# Designing an antibody Fv against an ABM domain protein

The target is an ABM domain-containing protein from Actinomycetes.

Target sequence: MILEHAILPVRSGSEPDFEAAFAKARPLVADQPGCRSVSLSRSIESPNLYLLLIEWDSVEAHTDGFRMSREYESWKTLLHHFYNPFPVVEHFTSVVAR

Starting Fv: VH: QVQLQESGPGLVKPSETLSLTCTVSGFSVDQGVWHWVRQAPGKGLEWLGVIIPDVPSYYNTPFTSRLTISVDTSKNQFSLKLSSVTAADTAVYYCARQKSSRFGHWGQGTLVTVSS VL: EIVLTQSPDFQSVTPKEKVTITCRASQSVLNYLHWYQQKPDQSPKLLIKHAKTLESGIPSRFSGSGSGTDFTLTINSLEAEDAATYYCQQSKKKEDTFGQGTKLEIK

This is the structural model for those sequences.
């Protein structure tokens, strides 16, 4: 299991529109082969920042699968215009299991 | 339980516009990825196009000049219009919901015959 | 454009036999290859998703294998209700593509 992590800096004032767009976008990634879970959390300290966590079977399920899919083009259209600056996306392996 | 049902005229005259509606229940049309697929009598399945609300539609290349797919969120429906039809457009038309890059939910299909 | 070519187009089969249907893609679709069953006058029904994963409610006599360009649907111990047309479908590219279909009839 691989954890995708990104801090999403949403343009100030666009947060409600971003959350509505994310609701439309979520099925595009959640239904992808190798996607185990999708969560979005909003920062308390910086309300324009969001935490995106996606569990994947492998890095390749994200990079070679989802990112090369038709659904990824729709994901970009729905969400990418909200970001300033564009987020850094990283992948993690578990060190301590829950 | 997502359910899809096609509706529209079963007979369309040549050169006119074929118009179909897919009524969605058990799921918001605003939250899904919606397709039209057709099957000419005795032939295989042919993908026509896809719509995601608020995203530009993609159409199968031969249909780009004749096909329009649209969404009506107030009625929880999506629709197909195919202009300038000929006998070659006679087919069973299916609406379908995409799930995990596959078609997991299909309508029952509706036969549209193009004939004078 | 990705072309999917199924083989055979048609097969007459006997119950309890093992049946194999192939699908070849003109370029790699990774594991974005799905199998559907369509009985006469019915909508297609999803059998196998992502090359190998059985859809919920599908009998275990159905299995899928392959990746990239060469894929196989196998029916172990065919039953009479399995008489249908089978389609492969790729979802790797923006335009979804179906194979031409394989019709199985009971002998």
């Amino acid at each position: 299991m691989i954890l995708e992590h990104a801090i999403l800096p949403v343009r100030s004032g666009s947060e409600p529109d971003f959350e509505a767009a994310f609701a439309k976008a979520r099925p595009l990634v959640a239904d992808q082969p190798g996607c185990r879970s999708v969560s979005l959390s909003r920062s308390i300290e910086s309300p324009n920042l969001y935490l995106l966590l996606i569990e994947w079977d492998s890095v390749e399920a994200h990079t070679d699968g989802f990112r090369m899919s038709r659904e990824y083009e729709s994901w970009k259209t729905l969400l990418h215009h909200f970001y300033n600056p564009f987020p850094v996306v990283e992948h993690f392996t578990s060190v301590v299991a829950r | 339980q997502v359910q899809l049902q096609e509706s529209g005229p079963g007979l369309v005259k040549p050169s006119e516009t074929l118009s179909l509606t897919c009524t969605v229940s058990g799921f918001s049309v605003d939250q899904g990825v919606w397709h039209w697929v057709r099957q000419a009598p005795g032939k295989g399945l042919e993908w026509l196009g896809v719509i995601i609300p608020d995203v530009p539609s993609y159409y199968n290349t031969p249909f780009t000049s004749r096909l329009t797919i649209s969404v009506d969120t107030s009625k929880n429906q999506f629709s197909l219009k195919l202009s300038s039809v000929t006998a070659a457009d006679t087919a069973v038309y299916y609406c379908a919901r995409q799930k995990s890059s596959r078609f997991g939910h299909w309508g029952q299909g509706t036969l549209v015959t193009v004939s004078s | 454009e990705i072309v999917l070519t199924q083989s055979p187009d048609f097969q007459s089969v006997t119950p309890k036999e093992k049946v194999t249907i192939t699908c070849r893609a003109s370029q790699s679709v990774l594991n974005y290859l799905h199998w559907y069953q369509q009985k006469p006058d019915q909508s297609p029904k999803l059998l196998i998703k992502h090359a190998k994963t059985l859809e919920s409610g599908i009998p275990s006599r159905f299995s899928g294998s392959g990746s990239g360009t060469d894929f196989t649907l196998t029916i172990n111990s065919l039953e009479a209700e399995d008489a249908a047309t089978y389609y492969c479908q790729q979802s790797k590219k923006k335009e979804d593509t179906f194979g031409q279909g394989t019709k199985l009839e009971i002998k």

The site is mostly helical, taking in Lys24, Leu28, Asp31 and much of the stretch from Asp64 to Leu78, with Gln32, Pro33 and Ser69 in loops.

Binder residues carry H: for the heavy chain or L: for the light chain, and target residues have no prefix. Numbering runs sequentially along each chain. All structures and binding changes here are computed predictions, not experimental observations. Each step edits the parent, meaning the best design so far.

## Step 1

Problem: The starting Fv has no reliably modelled position on the target. What follows from changing H:isoleucine 52 to leucine in CDR-H2?

Solution: The variant ranks far higher and becomes the parent. H:Leu52 rests against Lys24 and Leu28. Since the two side chains are isomers, the gain probably comes from shape, with leucine branching farther from the backbone.

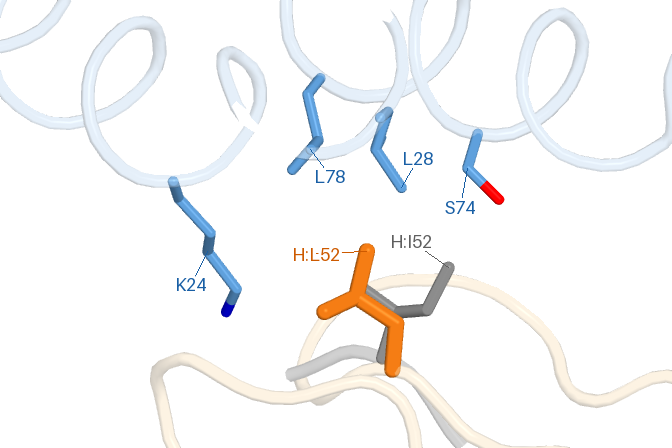
H:isoleucine 52 to leucine, with the old side chain gray, the new one orange, and target residues Lys24, Leu28, Ser74 and Leu78 blue. Throughout, dashed lines are the polar contacts of just the one model drawn; some don't hold up in repeat predictions, and the text doesn't count them.

## Step 2

Problem: The edits are H:glycine 32 to asparagine (CDR-H1), L:tyrosine 32 to isoleucine (CDR-L1) and L:lysine 93 to leucine (CDR-L3). The glycine has no lasting contact, and the lysine grazes Arg70. The tyrosine lies against Pro33 and Gly65 and hydrogen-bonds to Gln32 and the Gly65 and Phe66 backbone. How does the variant rank?

Solution: It ranks lower, so the parent stays. H:Asn32 finds no steady partner, and L:Leu93 only brushes Met68 and Arg70. L:Ile32 keeps just Pro33, making the tyrosine's lost hydrogen bonds a likely cost.

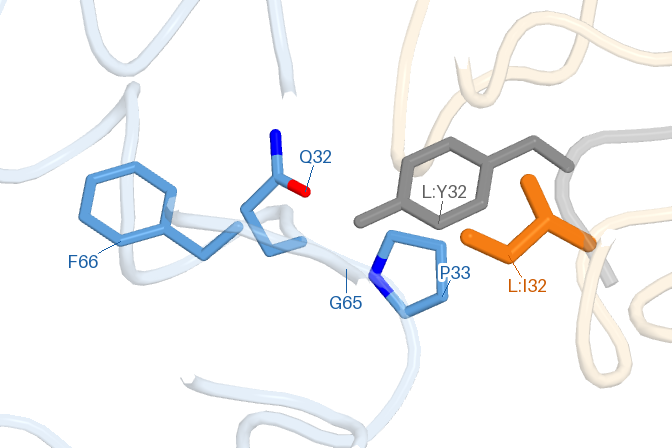
L:tyrosine 32 to isoleucine, beside Gln32, Pro33, Gly65 and Phe66.

## Step 3

Problem: H:Val33 in CDR-H1 skims Leu28, while H:Val55 in CDR-H2 sits against Ser74 and Leu78. What happens on changing H:valine 33 to isoleucine and H:valine 55 to tyrosine?

Solution: The pair ranks far lower and is dropped. No dependable pose remains, so there are no contacts to explain why. One possibility is that tyrosine is too bulky to lie against the helix.

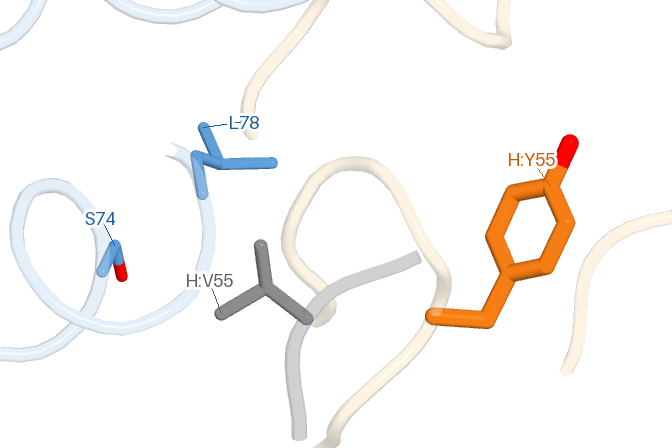
H:valine 55 to tyrosine, laid onto the parent's pose near Ser74 and Leu78.

## Step 4

Problem: H:valine 33 to isoleucine returns, with H:tyrosine 58 to phenylalanine (CDR-H2) and L:lysine 92 to arginine (CDR-L3). The old residues respectively skim Leu28, lean on Arg70 and hydrogen-bond to the Asp64 backbone. Which way does the prediction move?

Solution: These edits are predicted to strengthen binding, and all carry forward. H:Ile33 settles onto Leu28, H:Phe58 meets both Arg70 and Glu73, and L:Arg92 bonds to the backbone of Asp64 and Met68. Closer packing and arginine's extra hydrogen-bond donors may together outweigh the lost bond from H:Gln98 to Arg70.

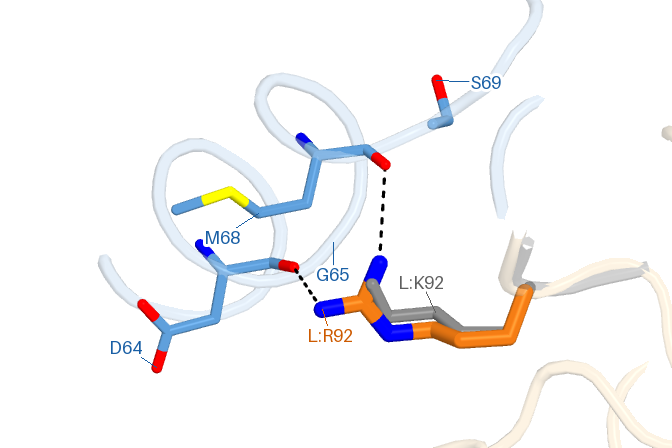
L:lysine 92 to arginine, with Asp64, Gly65, Met68 and Ser69.

## Step 5

Problem: H:Val55 still contacts Ser74 and Leu78. What does H:valine 55 to leucine do alone?

Solution: Predicted binding weakens sharply, and valine stays. Leucine adds a contact with Thr77, but Lys24 loses its salt bridge to H:Asp30, its packing with H:Leu52 and its hydrogen bond to the H:Pro53 backbone. A larger residue here probably displaces the loop, which would also fit step 3.

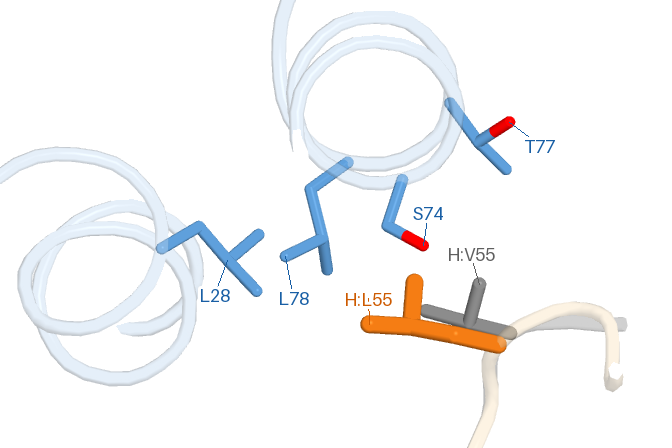
H:valine 55 to leucine, among Leu28, Ser74, Thr77 and Leu78.

## Step 6

Problem: In CDR-L1, L:Asn31 lies against Pro33, and L:Tyr32 engages Gln32, Pro33, Gly65 and Phe66. How do L:asparagine 31 to valine and L:tyrosine 32 to isoleucine fare?

Solution: They rank far lower and are discarded. Neither new residue holds a contact. H:Gln98 gains a hydrogen bond to Arg70, and H:Ser100 one to the Asp31 backbone, but these apparently cannot replace what CDR-L1 gives up.

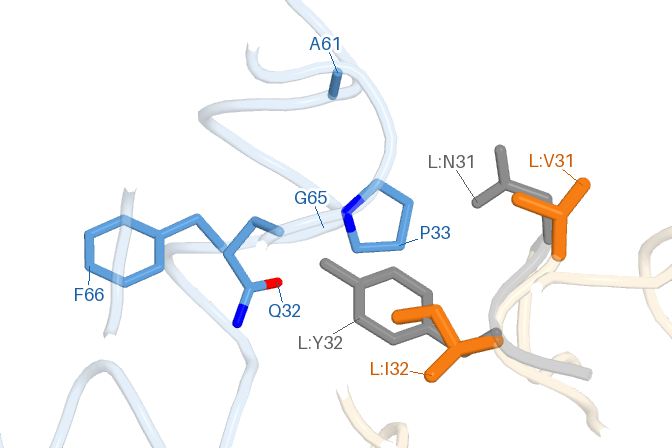
L:asparagine 31 to valine and L:tyrosine 32 to isoleucine, near Gln32, Pro33, Gly65 and Phe66.

## Step 7

Problem: H:Ser101 in CDR-H3 lightly touches Asp31, Gln32 and Pro33, and L:Lys93 grazes Arg70. What is the effect of H:serine 101 to lysine with L:lysine 93 to leucine?

Solution: The design ranks higher and is the new parent. H:Lys101 lies along Gln32 and Pro33 and forms a salt bridge with Glu71, despite the positive Arg70 nearby. L:Leu93 meets Met68. H:Leu52 trades Lys24 for Arg70 and Glu71, while the H:Asp30 salt bridge and H:Ile33's packing on Leu28 disappear. The new charge pair and hydrophobic contact plausibly outweigh those losses, though their shares cannot be separated.

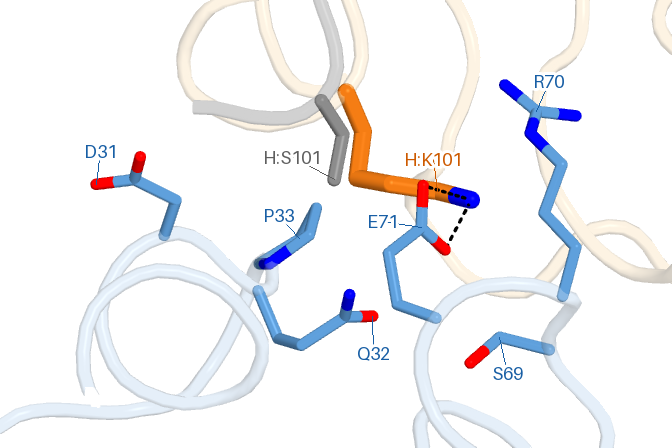
H:serine 101 to lysine, with Gln32, Pro33, Arg70 and Glu71.

## Step 8

Problem: Within CDR-L3, L:Leu93 rests on Met68 and L:Glu95 just reaches Arg70. Where do L:leucine 93 to tyrosine and L:glutamate 95 to leucine leave the design?

Solution: It ranks lower than the parent, which stays. Both new residues merely brush Arg70, and the packing on Met68 goes. L:Lys94 loses its Met68 backbone bond and Ser69 contact, and L:Tyr32 its bond to Gln32. The rigid ring may fit poorly where leucine sits.

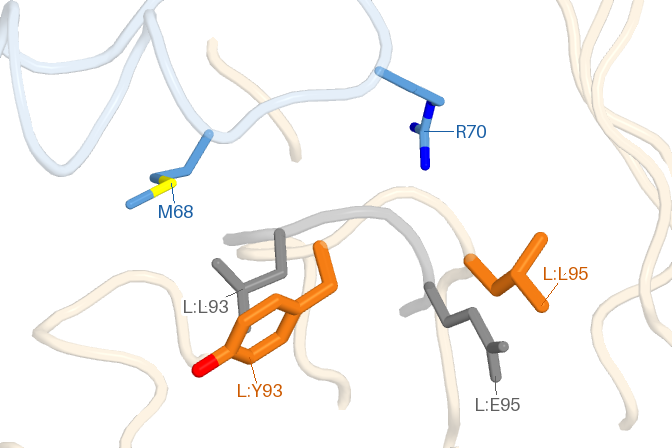
L:leucine 93 to tyrosine and L:glutamate 95 to leucine, beside Met68 and Arg70.

## Step 9

Problem: H:Ser100 in CDR-H3 skims Asp31 and Pro33, while L:Tyr32 bonds to Gln32 and covers Pro33 and Gly65. What comes of H:serine 100 to methionine plus L:tyrosine 32 to aspartate?

Solution: Binding is predicted to weaken greatly, so neither is kept. H:Met100 gains packing and a backbone hydrogen bond with Asp31, but L:Asp32 hardly reaches Pro33, and CDR-H2 shifts toward Lys24 and Leu28. A short, charged side chain is probably a poor substitute for the aromatic ring.

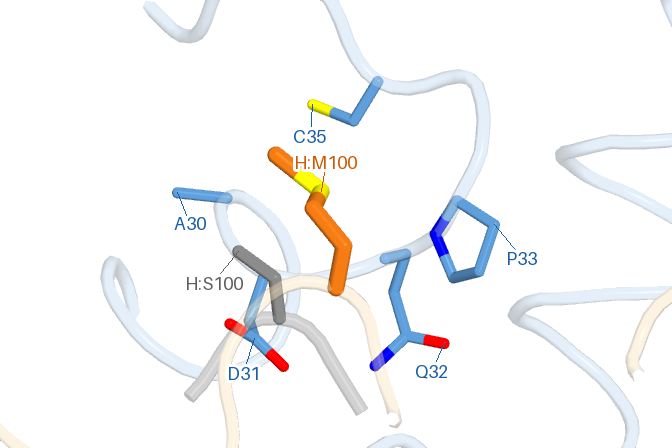
H:serine 100 to methionine, near Asp31, Gln32 and Pro33.

## Step 10

Problem: H:Leu52 lies against Arg70 and Glu71, and L:Arg92 bonds to the Asp64 backbone. How does the ranking respond to H:leucine 52 to methionine and L:arginine 92 to lysine?

Solution: The variant ranks far lower and is set aside. H:Met52 moves to Leu28, and L:Lys92 only grazes Asp64, Met68 and Ser69. Hydrogen bonds from H:Pro53 to Ser74 and L:Tyr32 to Gln32 also vanish. Hydrophobicity and charge are preserved, so geometry seems to matter at one or both positions.

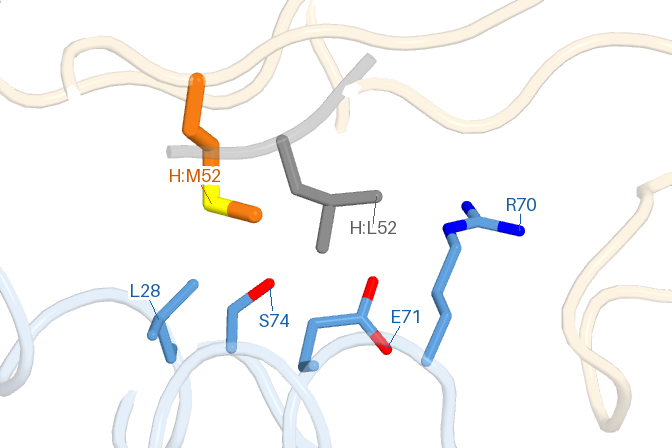
H:leucine 52 to methionine, with Leu28, Arg70, Glu71 and Ser74.

## Step 11

Problem: H:Lys99 in CDR-H3 has a faint contact with Asp31, and L:Leu93 rests on Met68. What do H:lysine 99 to glycine and L:leucine 93 to tyrosine bring?

Solution: They are predicted to weaken binding, and the parent stands. H:Gly99 still brushes Asp31. L:Tyr93 bonds through its backbone to Arg70 but leaves Met68, and L:Lys94 again loses its hold on Met68 and Ser69. The resemblance to step 8 points toward the tyrosine, though glycine's flexibility could contribute.

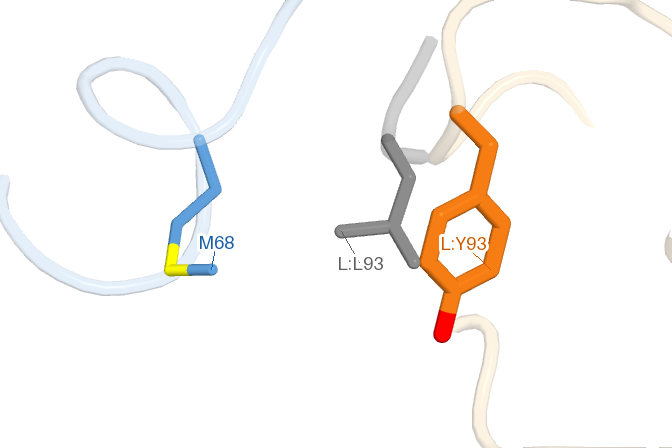
L:leucine 93 to tyrosine, next to Met68.

## Step 12

Problem: The edits are H:proline 53 to leucine (CDR-H2), L:tyrosine 32 to isoleucine and L:leucine 93 to glycine. The proline's backbone bonds to Ser74, the tyrosine engages Gln32, Pro33 and Gly65, and the leucine contacts Met68. What is the result?

Solution: The trio ranks lower and is dropped. H:Leu53 finds Lys24 and Leu28, but L:Ile32 retains only Pro33, and L:Gly93 has no side chain to offer Met68. The light chain's losses probably exceed the heavy chain's new packing.

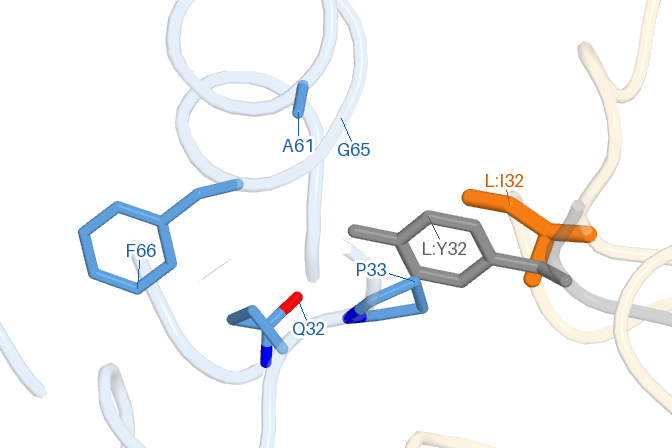
L:tyrosine 32 to isoleucine, with Gln32, Pro33, Ala61, Gly65 and Phe66.

## Step 13

Problem: L:Ser91 in CDR-L3 has no regular partner on the target. What does L:serine 91 to asparagine do?

Solution: The ranking is essentially unchanged, and serine stays. L:Asn91 just touches Arg70, which suggests a peripheral position. Contacts appear elsewhere, including a bond from L:Tyr32 to the Phe66 backbone, without a clear benefit.

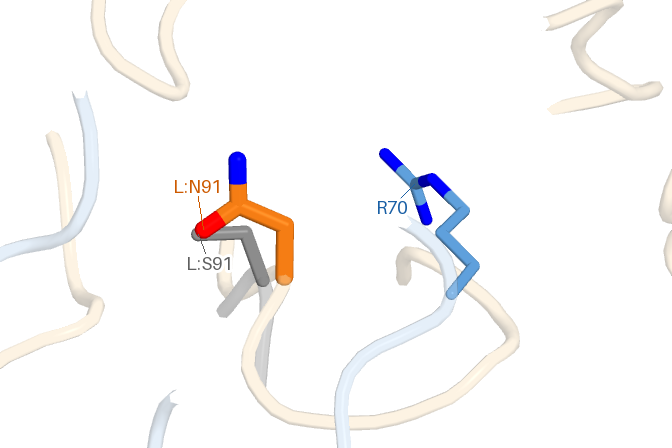
L:serine 91 to asparagine, near Arg70.

## Step 14

Problem: H:Arg102 in CDR-H3 makes no lasting contact, and L:Glu95 grazes Arg70. How do H:arginine 102 to alanine and L:glutamate 95 to leucine fare?

Solution: Predicted binding strengthens, and this becomes the parent. H:Ala102 remains without a partner and L:Leu95 still only grazes Arg70, so their own contacts do not explain the gain. The effect may be indirect: H:Pro53 now meets Lys24, H:Val55 meets Glu73, and the backbones of L:Leu93 and Arg70 form a hydrogen bond.

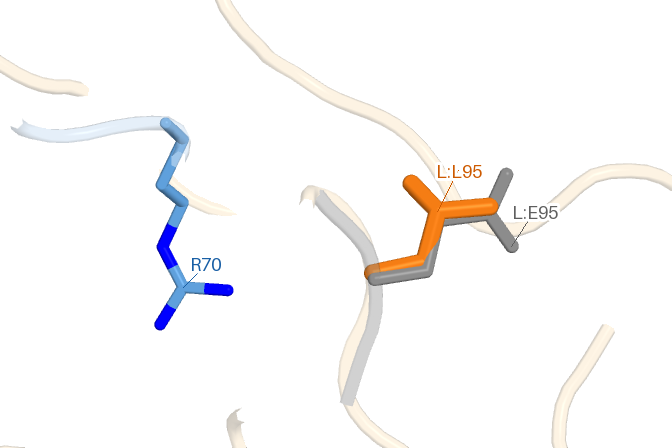
L:glutamate 95 to leucine, beside Arg70.

## Step 15

Problem: H:His35 in CDR-H1 brushes Arg70, and H:Leu52 sits against Arg70 and Glu71. What follows from H:histidine 35 to glutamine with H:leucine 52 to tryptophan?

Solution: The variant ranks lower and is not kept. H:Gln35 still brushes Arg70, but H:Trp52 lies on Lys24, Pro27 and Leu28. H:Pro53 loses its Lys24 packing and Ser74 bond, and H:Asp54 its packing on Leu78, suggesting that the large ring rearranges CDR-H2.

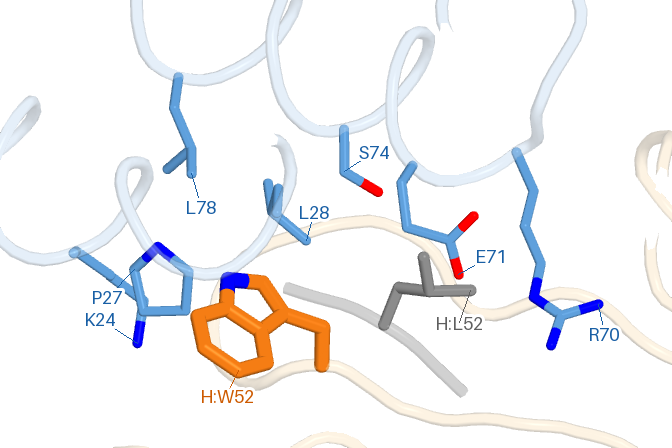
H:leucine 52 to tryptophan, among Lys24, Pro27, Leu28, Arg70 and Glu71.

## What this target wants

The best design comes from step 14. It also carries the edits of steps 1, 4 and 7, ranks far higher than the start and has a confidently predicted interface.

Final Fv: VH: QVQLQESGPGLVKPSETLSLTCTVSGFSVDQGIWHWVRQAPGKGLEWLGVILPDVPSFYNTPFTSRLTISVDTSKNQFSLKLSSVTAADTAVYYCARQKSKAFGHWGQGTLVTVSS VL: EIVLTQSPDFQSVTPKEKVTITCRASQSVLNYLHWYQQKPDQSPKLLIKHAKTLESGIPSRFSGSGSGTDFTLTINSLEAEDAATYYCQQSRLKLDTFGQGTKLEIK

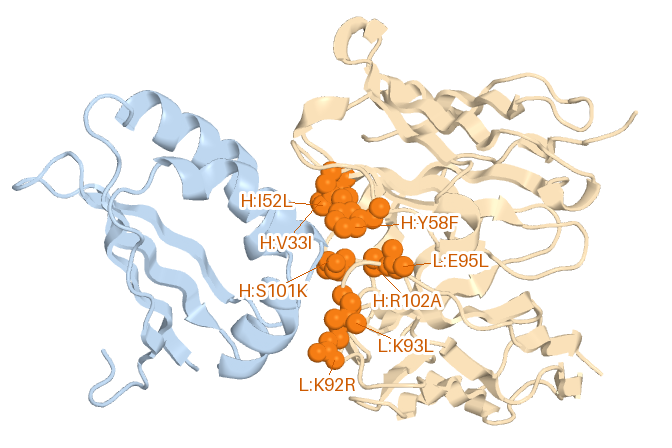
The final complex, with the target pale blue, the binder pale orange and side chains that differ from the start as orange spheres.

The predictions favor a binder that surrounds Arg70, with packing from H:Val50, H:Leu52, H:Phe58 and L:Lys94, a hydrogen bond from H:Gln98 and a salt bridge from L:Asp96. Complementary charges flank this core, pairing H:Lys101 with Glu71 and H:Asp54 with Lys24.

In CDR-H2 they favor aliphatic side chains of particular shape, and single edits support both H:Leu52 and H:Val55. The light-chain preferences rest on combined edits: L:Tyr32 with its ring and hydroxyl near Gln32 and Pro33, L:Arg92 as a donor to the Asp64 backbone, and hydrophobic L:Leu93 against Met68.

The predictions argue against enlarging H:Val55, replacing H:Leu52 with isoleucine, methionine or tryptophan, trading L:Tyr32 for isoleucine or aspartate, and putting tyrosine or glycine in place of L:Leu93.